# Side-chain swaps in a nanobody against a Planobispora rosea STAS domain

A helical glutamine, offering both its side chain and its backbone to a partner, marks the site studied here on the STAS domain-containing protein of Planobispora rosea. The binder is a nanobody (VHH). All structures and effects described here come from a structural model and are plausible but untested predictions.

Target sequence: MHRRTSPVRRFAVRSDLTAVVLDAAGVPFCDSVGLSALIGVLKQSQAAHKRLALSGVHGTLARLLALTGLAQAFEIHDDVQQAIQAIQAAGSGA

Starting nanobody: DVQLQESGGGLVQAGGSLRLSCAASGSILSLLSIGWWRQAPGKEREFVARIVSASYTQLADSVKGRFTISIDSAENTLALQMNRLKPEDTAVYYCFALDDGRYWGQGTQVTVSS

Modelled complex:
């Protein structure tokens, strides 16, 4: 991506803002501080009863999630489109 | 710390069903993740199923359509309903929880005879 300040793009996937996709496609590097922040977002989403999905996980984030076993805590999709489709299918019951 | 206790394993003929349960010492709903893994003799432990949210569960491809994972919040237990069992489902099944660390139960043996 073309920005320098925020490594993660966020997409609100609603009905009623009950789901969020965090797109990590522009995030080639992640350290333990970044991972801790991601866990914080996950806990906030759980407390708010909001579904959280990640897309585009690659690079050091993918490696950190695998090494820590924390990938098991997240709903992960290849890209934003697939994440949105998964969320919309559950909401529609289709 | 999370303590996990599995039950419900046993011997069943191919095509049969079993229901595994996992009791947790703390609230299951507060965990980052909870699910089932299994280990057959001579093989590495492999993923079976997990619950991520009320609207999203994940199952391994090899068990989709045959296994169902659910939480009984009143009993604070995780369940794995296993239908149309095959000999290749024979394994020790482990309850797994992710919270401030990784937690495993002691395992329960499932044996599927031909």
């Amino acid at each position: 991506m073309h920005r320098r300040t925020s490594p993660v793009r966020r997409f609100a996937v609603r009905s009623d803002l009950t789901a969020v996709v965090l797109d990590a496609a522009g995030v080639p590097f992640c350290d333990s501080v970044g991972l801790s922040a991601l866990i914080g977002v996950l806990k906030q989403s759980q407390a708010a009863h909001k579904r959280l999905a990640l897309s585009g996980v690659h690079g050091t984030l993918a490696r950190l999630l695998a090494l820590t076993g924390l990938a098991q805590a997240f709903e992960i999709h290849d890209d934003v489109q697939q994440a949105i489709q998964a969320i919309q299918a559950a909401g529609s019951g289709a | 710390d999370v303590q996990l206790q599995e039950s419900g394993g046993g011997l069943v003929q191919a095509g049969g069903s079993l229901r595994l349960s996992c009791a947790a010492s703390g609230s299951i709903l507060s965990l980052l993740s909870i699910g089932w893994w299994r280990q057959a003799p001579g093989k590495e432990r492999e993923f079976v199923a997990r619950i991520v949210s009320a609207s999203y569960t994940q199952l391994a491809d090899s068990v989709k359509g045959r296994f169902t994972i659910s939480i009984d919040s009143a009993e604070n237990t995780l369940a794995l309903q296993m239908n149309r069992l095959k000999p290749e489902d024979t394994a020790v099944y482990y309850c797994f929880a992710l919270d401030d660390g990784r937690y495993w139960g002691q395992g329960t043996q499932v044996t599927v005879s031909s």

Numbering runs sequentially along each chain and follows no antibody scheme. Each variant is built on the running best and compared with it.

## The edges of CDR2 and CDR3

In the Ser53Val variant, predicted recognition of the target is poorer than in the running best, here the starting nanobody. Ser53 in CDR2 only grazes target Arg51, and with valine the model cannot place the nanobody reliably. A branched, nonpolar group may be a poor substitute for a small hydroxyl at this polar edge.

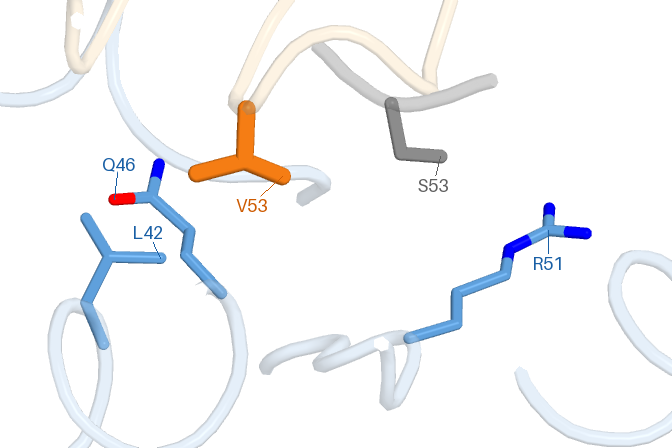
Ser53Val laid onto the earlier pose near target Leu42, Gln46 and Arg51, with the old side chain gray, the new one orange and target residues blue. The close-ups each come from a single predicted structure, whose polar contacts are dashed; the text goes by what most predictions agree on, which may be fewer bonds.

The modelled interaction of the Phe96Thr variant loses much strength against the running best. Phe96 in CDR3 has no consistent contact with the target, yet the variant lacks a dependable pose. The contacts do not explain this, although the ring may support the loop's shape.

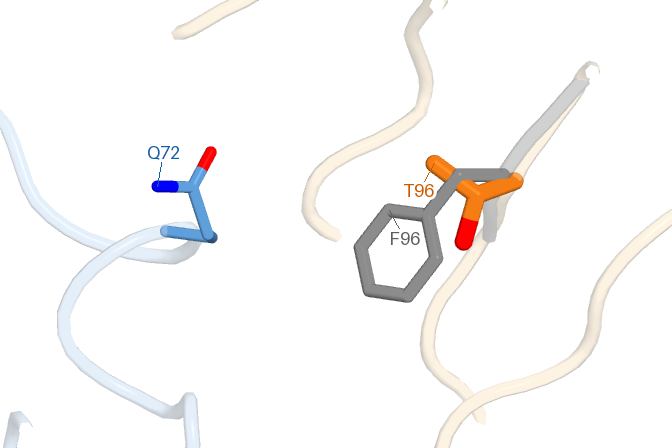
Phe96Thr laid onto the earlier pose beside target Gln72.

Per the model, Ser53His + Arg102Glu probably lowers affinity sharply. Ser53 lightly touches target Arg51, while Arg102 in CDR3 skims target Leu67, Thr68 and Gly69. The variant finds no convincing pose, and the added bulk at 53 cannot be separated from the charge reversal at 102.

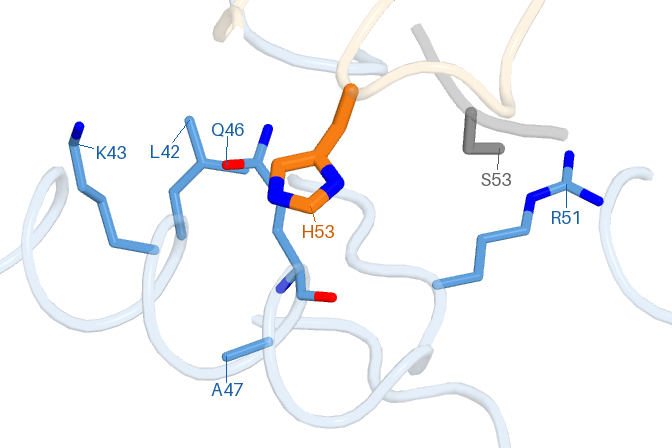
Ser53His laid onto the earlier pose near target Lys43, Gln46 and Arg51.

Predicted binding strength for the Leu98Ile variant seems higher than for the running best. Leu98 in CDR3 rests against target Leu70, Gln72 and Ala73. Isoleucine keeps the latter two, and binder Arg102 now settles against target Gly69. Branching nearer the backbone may seat the loop better while preserving its hydrophobic character. Leu98Ile is carried forward.

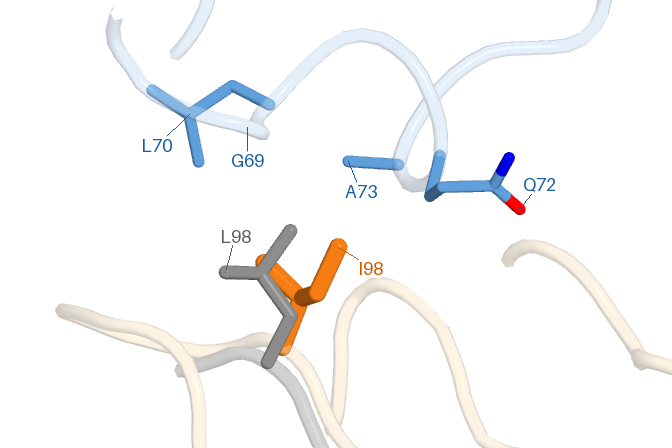
Leu98Ile with target Gly69, Leu70, Gln72 and Ala73.

With Arg102Glu alone, computed recognition is poorer than in the running best. Arginine lies against target Gly69, which glutamate hardly reaches. The shorter side chain, the reversed charge or both may be responsible.

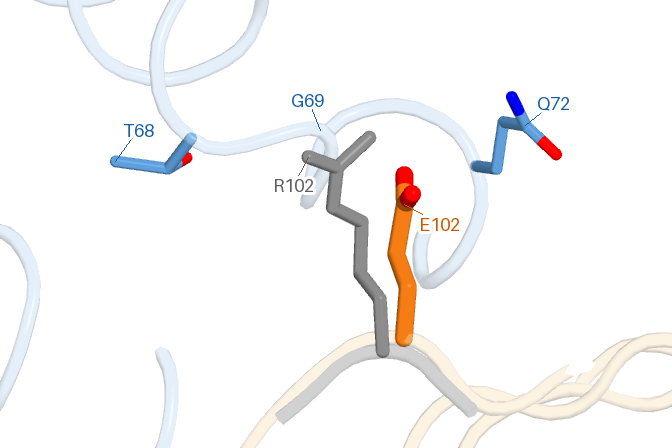
Arg102Glu beside target Thr68, Gly69 and Gln72.

## CDR1 and the surface around target Gln72

The predicted interaction of the Leu32Ala + Tyr56Phe variant loses strength against the running best. Leu32 in CDR1 covers target Leu42, Lys43 and Ala73, whereas alanine keeps only Leu42 and adds a backbone hydrogen bond to target Gln46. In CDR2, either ring at 56 leans on target Glu75. Binder Phe96 also loses a contact it had acquired with target Gln72. Reduced hydrophobic cover is a plausible cause, but the missing tyrosine hydroxyl could contribute.

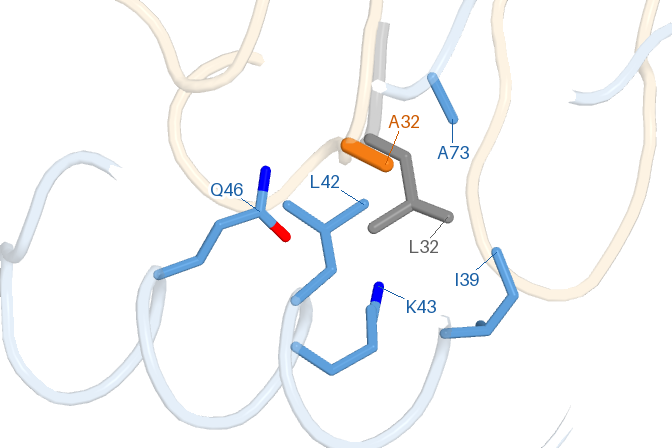
Leu32Ala among target Ile39, Leu42, Lys43, Gln46 and Ala73.

Per the model, Arg50Gln probably lowers affinity greatly. Arg50 in CDR2 lies along target Gln72 and hydrogen-bonds to the backbone of Gln72 and Phe74. With glutamine, no reliable pose emerges. Backbone carbonyls favor a positively charged donor, and the shorter, neutral amide may serve them poorly.

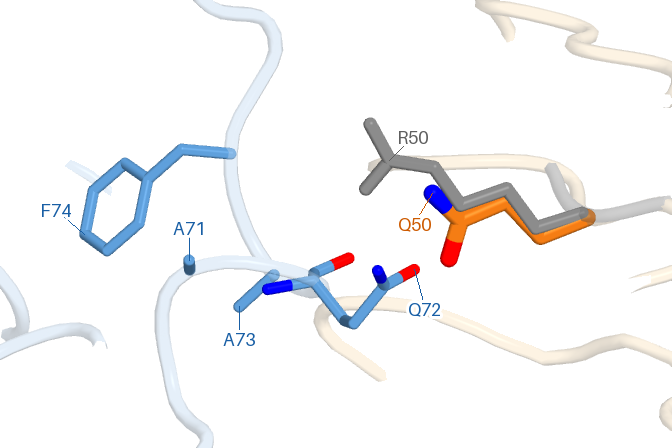
Arg50Gln laid onto the earlier pose beside target Ala71, Gln72, Ala73 and Phe74.

Modelled binding strength for Arg50Lys + Gly101Ile seems higher than for the running best. Lysine retains the arginine's contacts and adds a hydrogen bond to the target Gln72 side chain. In CDR3, Ile101 brushes target Leu70, where glycine made no lasting contact. Binder Ser33 and Val52 gain packing with target Ala73, and framework Phe47 with Gln72. The compact ammonium group may fit this polar cluster well, but neither swap is tested alone. Both are carried forward.

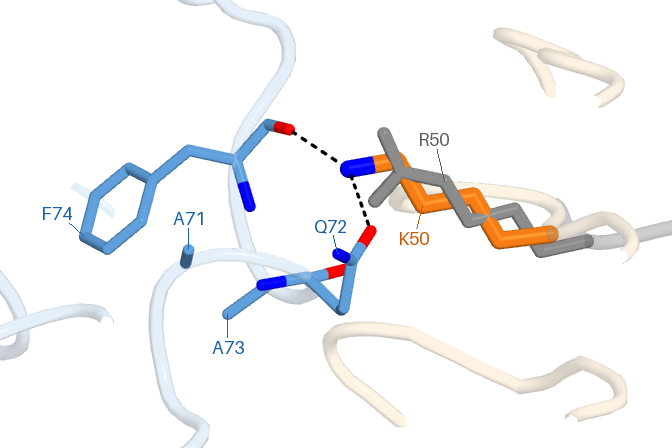
Arg50Lys beside target Ala71, Gln72, Ala73 and Phe74.

In the Leu32Ile variant, predicted recognition is far poorer than in the running best. Isoleucine keeps the leucine's contacts with target Leu42 and Lys43 and adds Ala73, while binder Ser53 gains one with target Gln46. However, binder Ser33 loses its packing with target Ala73, and Val52 with Phe74. The different branching may displace neighboring residues, though the contacts hardly account for so large a drop.

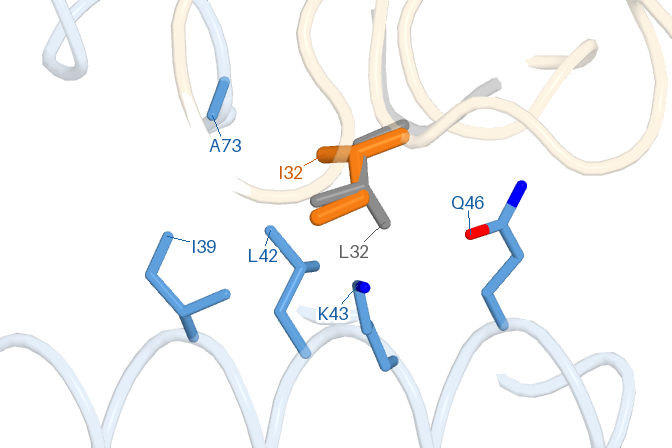
Leu32Ile among target Ile39, Leu42, Lys43, Gln46 and Ala73.

The computed interaction of the Leu32Lys variant loses much strength against the running best. Leucine sits against target Leu42 and Lys43, but lysine leaves the complex without a trustworthy pose. A positive charge is presumably unwelcome on a hydrophobic patch beside another lysine. Together, the swaps at 32 suggest that size, shape and nonpolar character all matter.

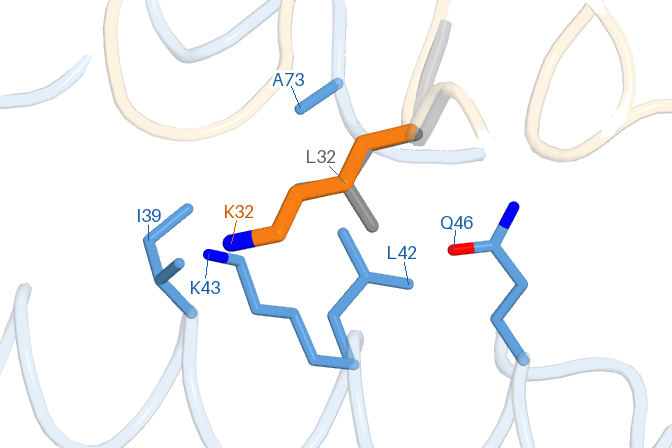
Leu32Lys laid onto the earlier pose among target Ile39, Leu42, Lys43, Gln46 and Ala73.

Per the model, Leu31Arg probably lowers affinity. Both residues at this CDR1 position hydrogen-bond to target Gln46 through their backbone, but binder Ile98 loses a contact it had regained with target Leu70. The effect may be indirect, with leucine helping to hold the loops in place.

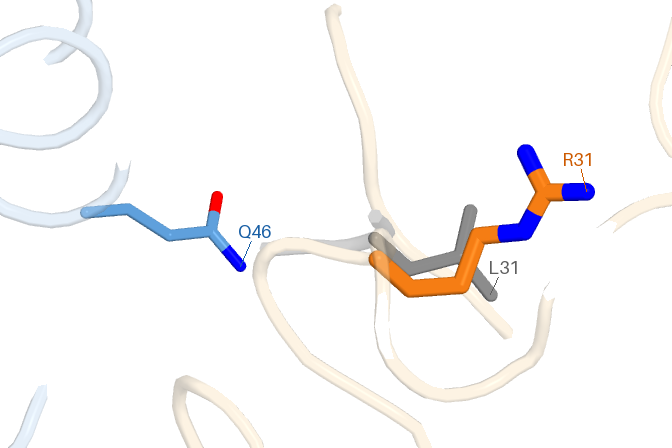
Leu31Arg beside target Gln46.

## CDR2 and the charged rim

Predicted binding strength for the Val52Ser variant seems higher than for the running best. Valine in CDR2 presses against target Ala73 and Phe74, whereas serine only skims Gln72 and Ala73. Binder Ala54 gains contact with target Arg51, while Ser33 loses its packing with target Ala73 and Trp37 with Gln72. A smaller residue may let the loop settle toward Arg51, outweighing the lost packing. Val52Ser is carried forward.

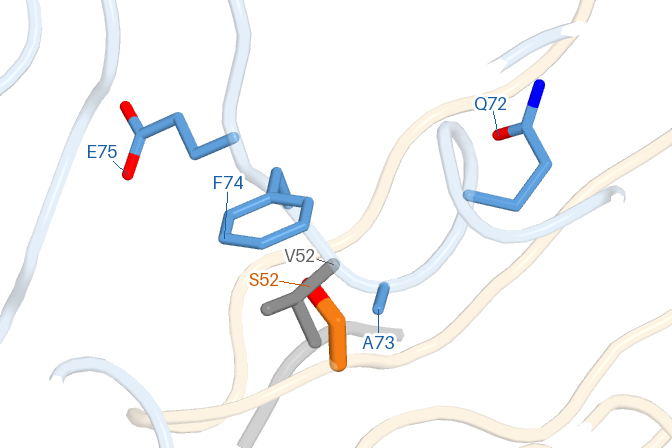
Val52Ser beside target Gln72, Ala73, Phe74 and Glu75.

In the Ser52Trp variant, modelled recognition is much poorer than in the running best. Tryptophan trades serine's light contacts for packing against target Glu75. Binder Tyr56 shifts from Glu75 to target Arg51, and Ala54 loses its contact there, although Trp37 regains target Gln72. The large ring appears to push CDR2 out of position, consistent with a preference for a small residue at 52.

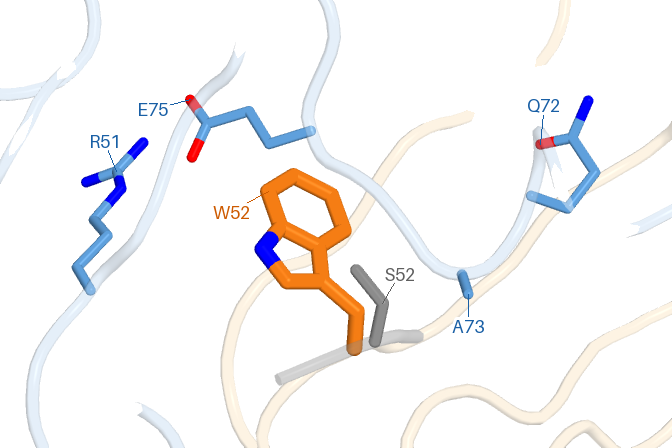
Ser52Trp among target Arg51, Gln72, Ala73 and Glu75.

The predicted interaction of the Asp100Ser variant roughly keeps the strength of the running best. Asp100 in CDR3 forms a salt bridge with target Lys43, which serine replaces with a hydrogen bond. A polar partner seems sufficient here, perhaps because water weakens the charge pairing. Aspartate is retained.

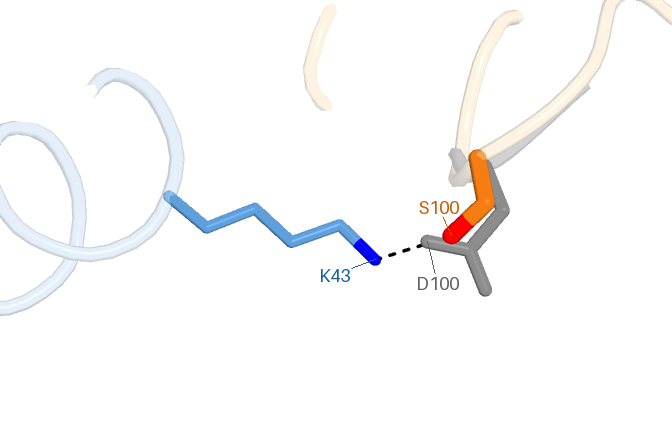
Asp100Ser beside target Lys43.

Per the model, Ser53Ala + Ala54Leu probably lowers affinity. Ser53 now hydrogen-bonds to target Gln46, which alanine can only touch. Ala54 meets target Arg51, and leucine extends this to target His49 and Lys50. The wider contact may not repay the lost hydrogen bond, or leucine may itself suit this polar patch poorly.

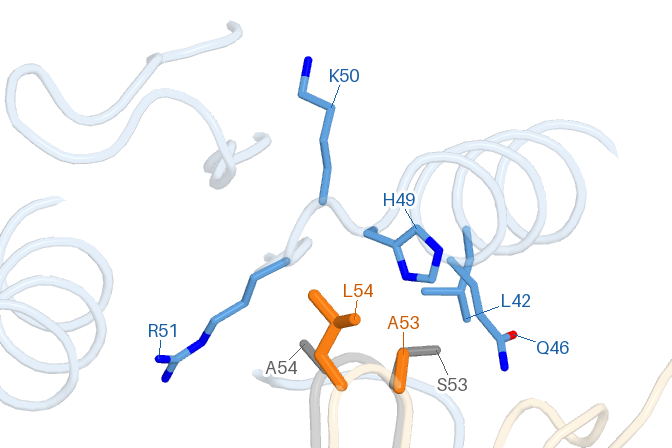
Ser53Ala + Ala54Leu near target Gln46, His49, Lys50 and Arg51.

Computed binding strength for Ala54Glu + Phe96Thr seems far lower than for the running best. Glutamate reaches beyond target Arg51 to target His49 and Lys50 but forms no salt bridge. Threonine gives up the ring's contact with target Gln72, where binder Trp37 now packs and hydrogen-bonds. Binder Lys50 loses its bond to the Gln72 side chain, Asp100 loses its salt bridge, and Arg102 exchanges packing with target Gly69 for a hydrogen bond to its backbone. Phe96Thr alone was already very damaging in an earlier background, so glutamate need not be the cause.

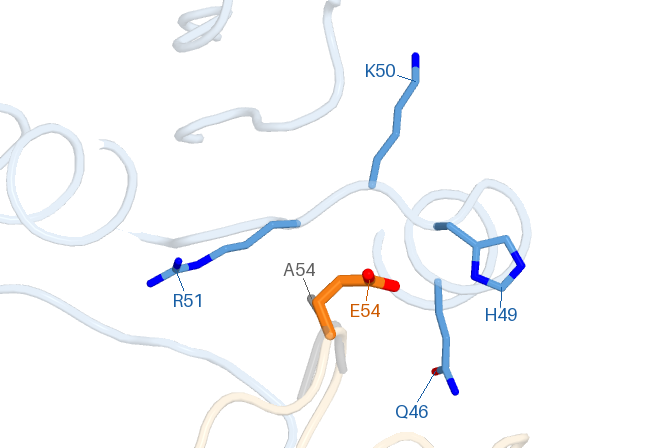
Ala54Glu near target Gln46, His49, Lys50 and Arg51.

In the Leu31Phe + Tyr56Lys variant, predicted recognition is far poorer than in the running best. Position 31 keeps its backbone bond to target Gln46. Lys56 touches target Glu75, as tyrosine does, but brings a positive charge close to target Arg51. Repulsion is a reasonable inference, although the bulkier residue at 31 may share the blame.

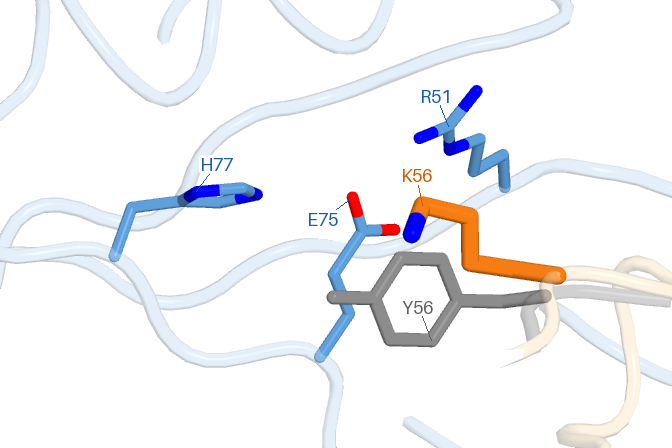
Tyr56Lys among target Arg51, Glu75 and His77.

## The complete interface

The best design overall carries Arg50Lys + Val52Ser + Leu98Ile + Gly101Ile. It is predicted to bind far better than the starting nanobody, and the model is confident in its interface.

Final nanobody: DVQLQESGGGLVQAGGSLRLSCAASGSILSLLSIGWWRQAPGKEREFVAKISSASYTQLADSVKGRFTISIDSAENTLALQMNRLKPEDTAVYYCFAIDDIRYWGQGTQVTVSS

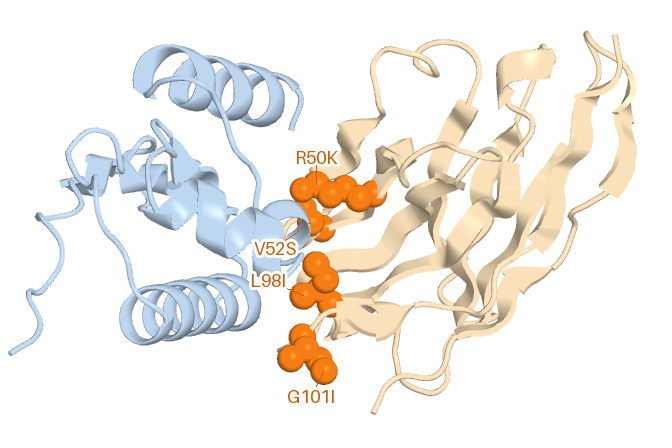
The final complex, with the target pale blue, the nanobody pale orange and side chains that differ from the start as orange spheres.

The predictions favor a binder organized around target Gln72. A long, positively charged donor at binder position 50 bonds to the backbone of target Gln72 and Phe74, and Ser33 adds another bond to the Gln72 backbone. Binder Phe47, Phe96 and Ile98 surround the glutamine with nonpolar surface. Binder Leu32 covers target Ile39, Leu42 and Lys43, where no alternative tried matches it.

Toward the rim, the model prefers a small residue at binder position 52, serine at 53 for target Gln46, and arginine at 102 against target Gly69. Aspartate or serine serves at 100, opposite target Lys43. Leu31, Ala54 and Tyr56 are best retained, though the evidence for the latter two comes only from paired swaps. The predictions disfavor glutamine at 50, bulk at 52, loss of the ring at 96, and positive charge at 31, 32 and possibly 56.